Q: The target is a HIT family hydrolase from Parvibaculaceae: MTWVFWQLAEWRLPQIKAESIAKPSPFETMAEDVWVAQTANAFAIEVVKEKLAPVHLLVISKERYATILDVPPEVRGEMINFAVDLARTYGVADSGFRLTTNTNPQGAQTVYHVHIHVIGGRQMGWLG

The starting nanobody is: EVQLVESGGGLVQAGGSLRLSCVASGIIFDKDIGAWYRQPPGNERDWVATILADKRNEADSVKGRFTVSRDNAKNTLYLQMNSLEPEDTATYYCWDSDSGIWGQGTLVTVSS

The predicted pose of the binder on its target:
């Protein structure tokens, strides 16, 4: 069951893009009380379900941009700086952390509202 | 419209203590990252400490000696600096993540 469901999701990544864009973003309907931090143009939440590491945050743009390609350069920079500040605050800056933002179907993006993962607190595996 | 004003700097002997304050003219929210940075003479600005709600962290070079805190009722960020060393000599700046604004800085000079 899980194997078959997982395989179908990968093959459907282009259609998942179209479906996500056509719907309200799940990040737009979030109550602000789940925000753990904010900047002028971004907010952060802690990932609760299916965490990739002991520290797993999402940095999310307040304005909906579908992909990182659509984000104005100054907001893009603000989001990266914010992610670094969060890594420091959560105590993973010296031990190490990974920033990841998926873009478009081959990048395995599933939610078309730009977000950056901050992942740390354990040994990360190699990319690829 | 929002201003951050640092104070509490000055000349202090090695081993001494200072408490820096950063007062905001506007409201600082508990979901903002408050931070202290310092710029030693002739060098770039270095991160010193951050606070976000109840979470805090300080740079390894000052950990155990410096403590960041915040009083949201007073819109004030603090840096308690103990066991000061000559290498702590710098202009200290506060920063707020929501406004993206720096203060004007307060000079700390630690004499040997």
């Amino acid at each position: 069951m899980t194997w078959v469901f997982w395989q179908l999701a990968e093959w459907r990544l282009p259609q998942i893009k179209a479906e996500s864009i056509a719907k309200p973003s799940p990040f737009e309907t979030m109550a602000e009380d789940v925000w753990v931090a904010q900047t002028a143009n971004a907010f952060a939440i802690e990932v609760v379900k299916e965490k990739l590491a002991p520290v797993h945050l999402l940095v999310i743009s307040k304005e909906r941009y579908a992909t990182i390609l659509d984000v104005p350069p100054e907001v893009r920079g603000e989001m990266i700086n914010f992610a670094v500040d969060l890594a420091r605050t959560y105590g993973v800056a010296d031990s190490g952390f990974r920033l990841t933002t998926n873009t478009n179907p081959q990048g395995a993006q599933t939610v078309y509202h730009v977000h950056i993962h901050v992942i740390g607190g354990r040994q990360m595996g190699w990319l690829g | 419209e929002v201003q951050l004003v640092e104070s509490g700097g000055g000349l202090v002997q090695a081993g001494g203590s200072l408490r820096l304050s950063c007062v905001a003219s506007g409201i600082i929210f508990d979901k903002d990252i408050g931070a202290w940075y310092r710029q030693p003479p002739g060098n770039e600005r270095d991160w010193v400490a951050t606070i976000l709600a109840d979470k805090r962290n300080e740079a390894d070079s000052v950990k155990g000696r410096f403590t960041v805190s915040r009083d949201n009722a007073k819109n004030t960020l603090y840096l308690q600096m103990n066991s000061l060393e000559p290498e702590d000599t710098a202009t200290y700046y506060c920063w707020d993540s929501d406004s993206g604004i720096w203060g004007q800085g307060t000079l700390v000079t630690v004499s040997s």

A: All structures and mutation effects here come from computational prediction, not measurement.

Q: Numbering sequentially along each chain, what does K31A in the nanobody's CDR1 do?

A: This mutant is predicted to bind far worse, so lysine stays. K31 lies against target W35 and A37, hydrogen bonds to the backbones of E32 and W35, and pairs its own backbone with that of Q38. Alanine yields no reliable pose, suggesting that the long side chain anchors the loop.

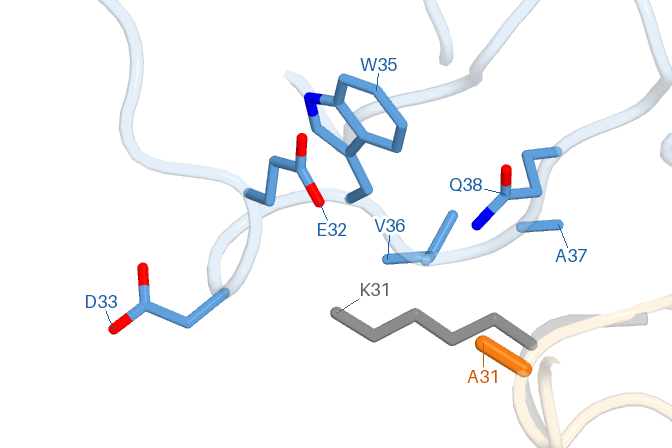
K31A beside target E32, W35, A37 and Q38, with the old side chain gray, the new one orange and target residues blue. These views use one predicted model apiece and draw its polar contacts as dashes; some don't hold up in repeat predictions, and the text doesn't count them.

Q: What about D98H in CDR3?

A: It is predicted to bind better and becomes the parent sequence. Histidine keeps aspartate's backbone hydrogen bond with target A40 and also rests against Q38, while binder K31 gains contact with target V36. Either the added packing or the removal of negative charge could be responsible.

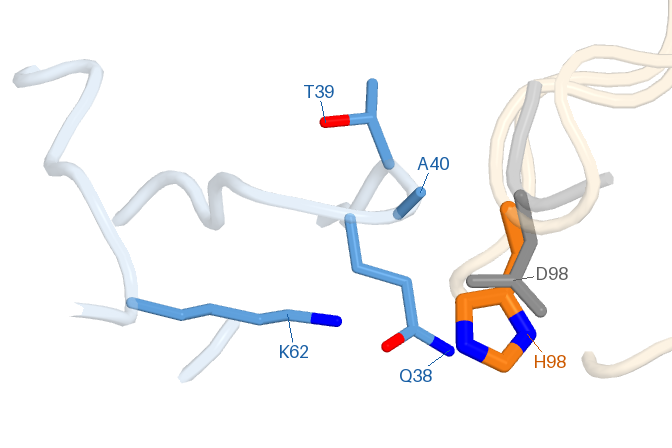
D98H with target Q38, T39 and A40.

Q: How does T50S in CDR2 compare with that?

A: Predicted binding is far better, and S50 joins H98 in the parent sequence. Both threonine and serine hydrogen bond to T89 on a target helix. Nearby, binder N57 gains contact with T89 as L52 loses it; further away, binder D30 and H98 gain hydrogen bonds to target Q38 as D32 loses one. Dropping a methyl group may let the interface settle differently while preserving the hydroxyl.

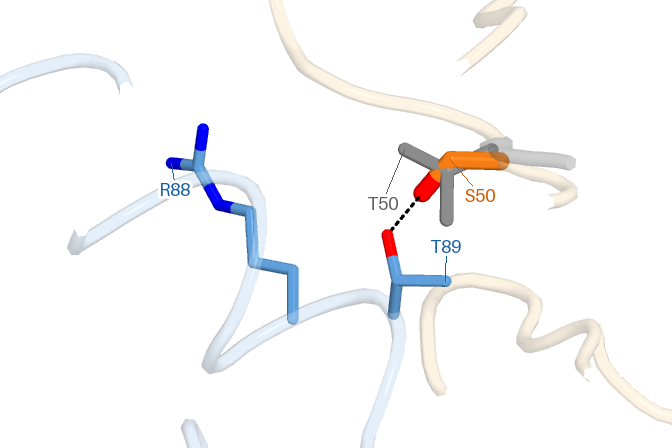
T50S next to target R88 and T89.

Q: And I33L in CDR1?

A: Predicted binding is about the same, and isoleucine is kept. I33 sits against target F82, D85 and L86, whereas leucine reaches only the latter two. An aliphatic side chain of the same size seems to serve this helical patch about equally well.

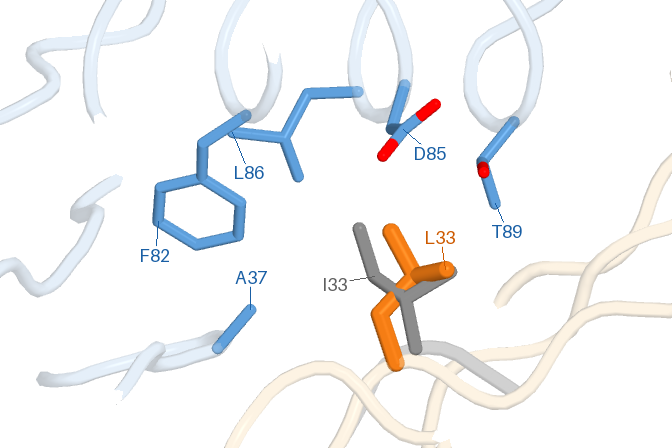
I33L with target F82, D85 and L86.

Q: What happens with K55V in CDR2?

A: The mutant is predicted to bind worse and is set aside. Lysine leans on target Y90, and valine touches both T89 and Y90. However, binder D30 loses its hydrogen bond to target Q38, and K31 loses contact with target V36 and A37. Those losses may outweigh the local gain.

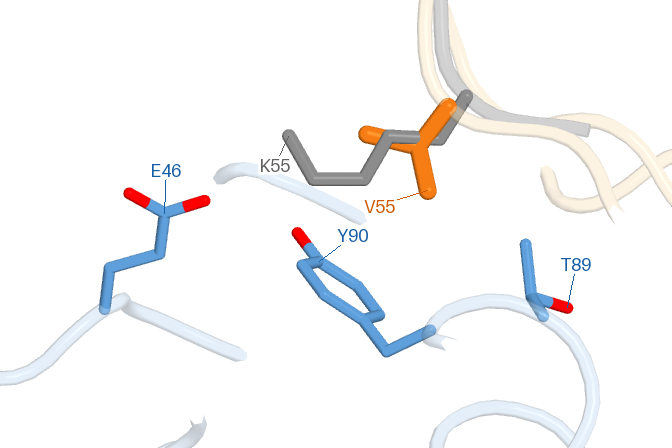
K55V near target E46, T89 and Y90.

Q: What does H98A do in CDR3?

A: It leaves predicted binding essentially unchanged, so H98 remains. Alanine still touches target Q38 and makes a backbone hydrogen bond there instead of with A40. The ring appears dispensable, which suggests that the earlier gain owes more to removing aspartate than to adding histidine.

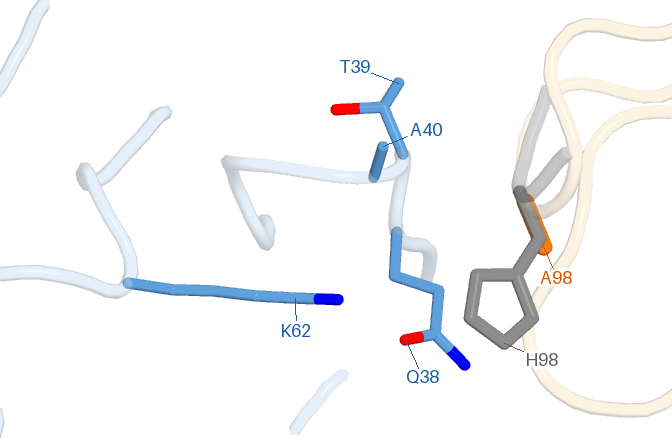
H98A beside target Q38, T39 and A40.

Q: And next door, S97D?

A: This one is predicted to bind far worse. Serine's hydrogen bond to the target Q38 backbone disappears, and aspartate lies against T39 with its charge close to target D85. Binder W95 also loses contact with D85. The missing bond is a likely cause, perhaps compounded by repulsion.

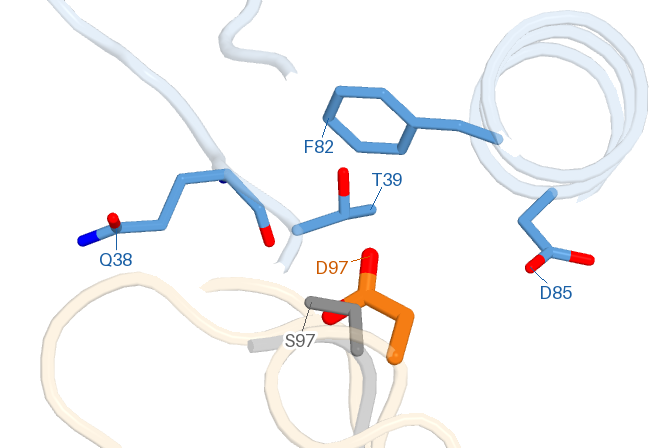
S97D with target Q38, T39 and D85.

Q: How does L52V in CDR2 fare?

A: It is expected to bind about as well as the parent sequence, which keeps leucine. L52 covers V36 and A37 on a target strand, while valine touches A37, T89 and Y90. The smaller hydrophobic residue apparently trades one set of contacts for a comparable one.

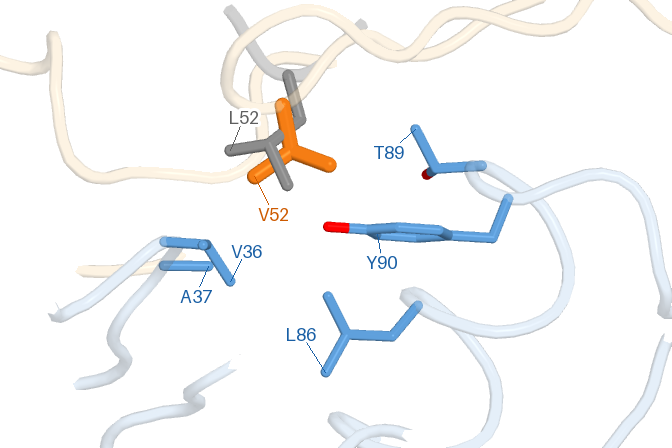
L52V among target V36, A37, T89 and Y90.

Q: What about S50D, also in CDR2?

A: Binding is predicted to be worse. Serine's hydrogen bond to target T89 is lost, and aspartate only grazes D85, R88 and T89. A charged carboxylate cannot donate a hydrogen bond as a hydroxyl can, and it forms no compensating salt bridge with R88, which may explain the decline.

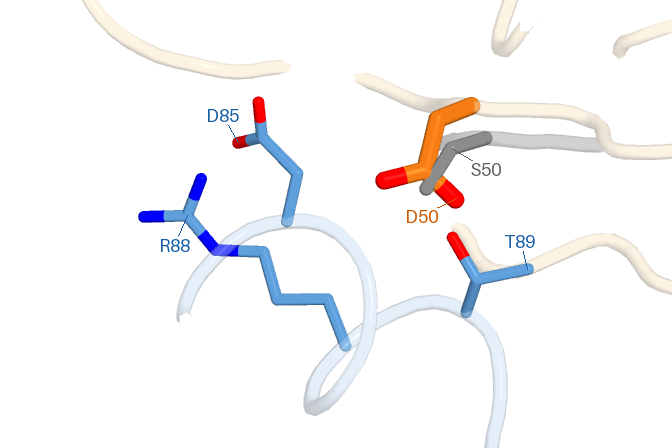
S50D facing target D85, R88 and T89.

Q: What comes of L52W?

A: With tryptophan, the nanobody is predicted to bind far worse. The ring keeps leucine's contact with target V36, adds T89 and Y90, and hydrogen bonds to Y90, but leaves A37. Binder K31 also loses its packing against target V36 and A37. Since valine is tolerated, excess bulk probably disturbs the fit along the strand.

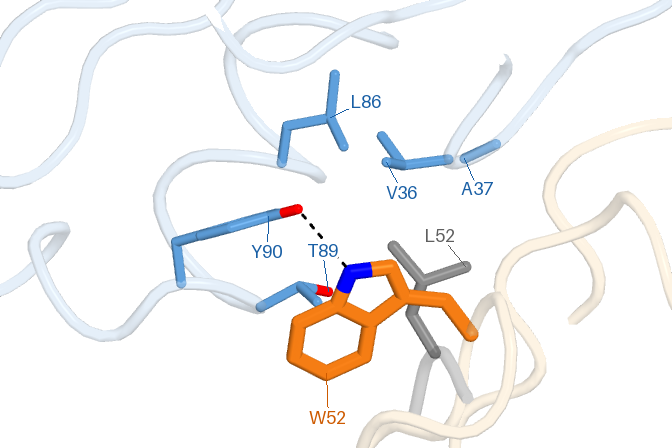
L52W with target V36, A37, T89 and Y90.

Q: And S50H?

A: The prediction is for worse binding, so serine stays. Histidine retains a hydrogen bond to target T89, adds one to the D85 backbone, and presses against D85, R88 and T89. Meanwhile, binder N57 and W95 lose their packing on that helix. Serine outperforms threonine, aspartate and histidine, so small size seems to matter here.

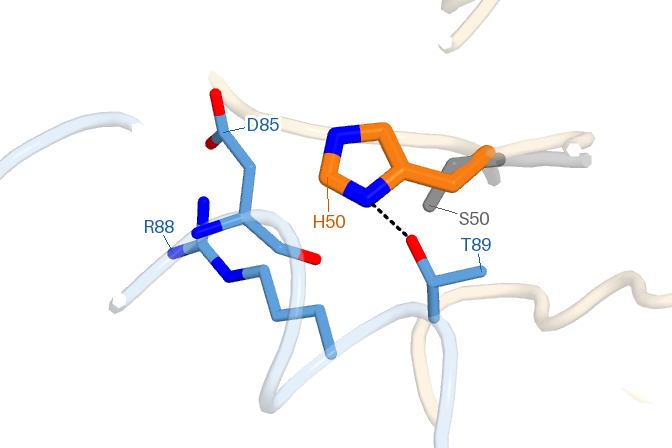
S50H alongside target D85, R88 and T89.

Q: Back in CDR1, what does I33F do?

A: It is predicted to bind far worse. Phenylalanine touches target D85 and T89, giving up isoleucine's hydrophobic partners F82 and L86, and binder W95 comes away from D85. The rigid ring probably cannot fit where isoleucine and leucine do.

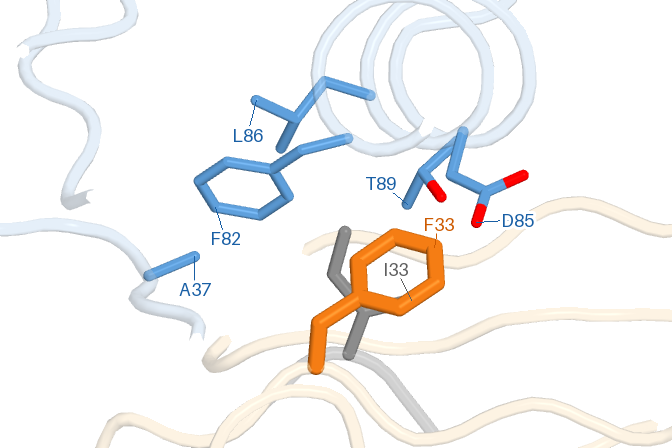
I33F near target F82, D85, L86 and T89.

Q: How about S97R in CDR3?

A: Far worse binding is predicted. Arginine forms a salt bridge with target D85 and contacts T39 and F82, but lacks serine's bond to the Q38 backbone. Binder H98 also loses its hydrogen bonds to target Q38 and A40. Complementary charge apparently cannot replace that network.

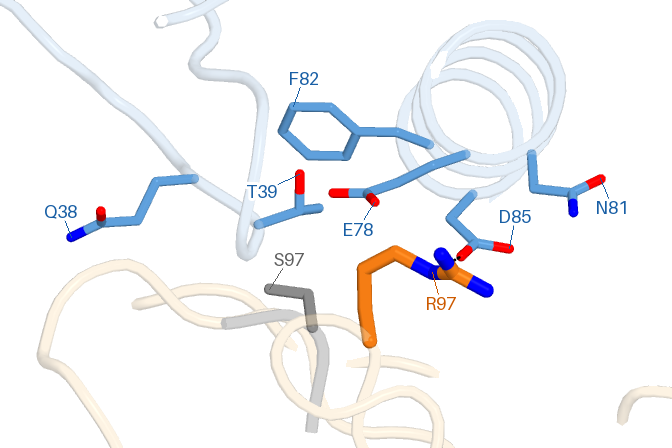
S97R with target Q38, T39, F82 and D85.

Q: What is the effect of K55M in CDR2?

A: This mutant is predicted to bind worse. Like valine, methionine keeps contact with target Y90 and adds T89, while binder D30 loses its bond to target Q38, as does H98 this time. Both replacements are uncharged, so lysine's charge may help, though its contacts show no salt bridge to confirm this.

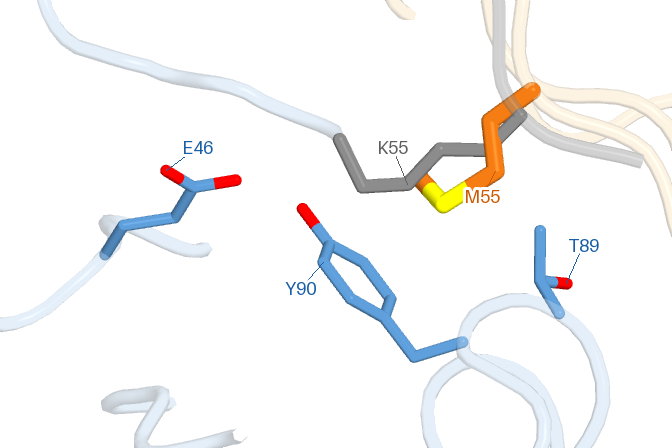
K55M beside target E46, T89 and Y90.

Q: And S97G?

A: The glycine mutant is predicted to bind far worse. Glycine merely brushes target Q38 and T39, and the hydrogen bonds to Q38 from binder positions 30, 97 and 98 vanish. Neither bulk nor charge can be blamed here. All three replacements lose serine's bond to the target backbone, making that the likeliest common cause.

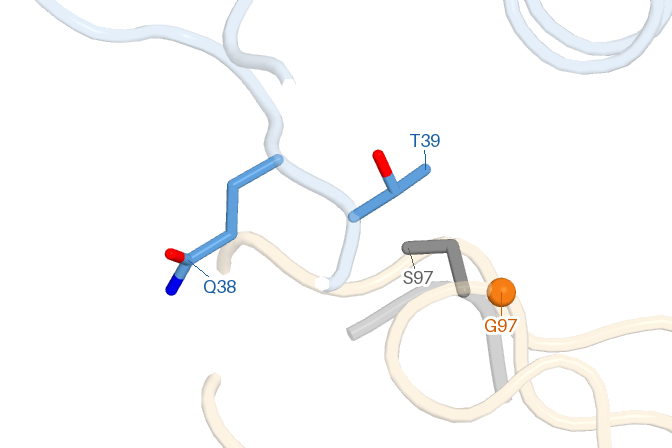
S97G next to target Q38 and T39.

Q: What about the CDR1 mutation D32L?

A: Predicted binding is worse, and aspartate is retained. D32 scarcely reaches target Q38, whereas leucine settles against it, and binder H98 loses both its packing and its hydrogen bond there. Leucine may compete with CDR3 for Q38, although the tolerance of H98A makes that an incomplete explanation.

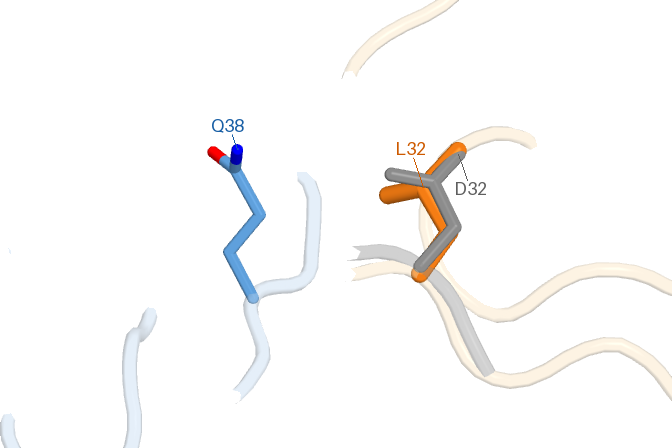
D32L with target Q38.

Q: Which design is best overall?

A: The nanobody carrying T50S and D98H, which has a confidently modelled interface and is predicted to bind far better than the start: EVQLVESGGGLVQAGGSLRLSCVASGIIFDKDIGAWYRQPPGNERDWVASILADKRNEADSVKGRFTVSRDNAKNTLYLQMNSLEPEDTATYYCWDSHSGIWGQGTLVTVSS

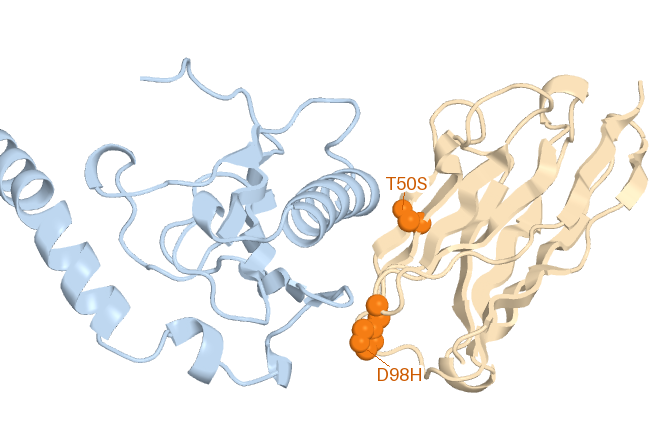
The whole final complex, with the target pale blue, the binder pale orange and the side chains of S50 and H98 as orange spheres.

Q: What does this target want from a binder?

A: The predictions favor engaging two target surfaces together. Along E32 to A40, hydrogen bonds to the target backbone appear central, calling for lysine at binder position 31 and serine at 97. Histidine or alanine suits position 98, and leucine or valine suits 52. Against the helical surface from F82 to Y90, the preferred binder residues are aliphatic isoleucine or leucine at 33, a small serine at 50 and lysine at 55, with W47, N57 and W95 supplying further contacts.

The predictions disfavor aromatic bulk at 33 and 52, larger residues at 50, hydrophobic replacements at 32 and 55, aspartate at 98, and trimming K31 or replacing S97. A new local contact, even a salt bridge, tends not to improve predicted binding when neighboring residues lose theirs.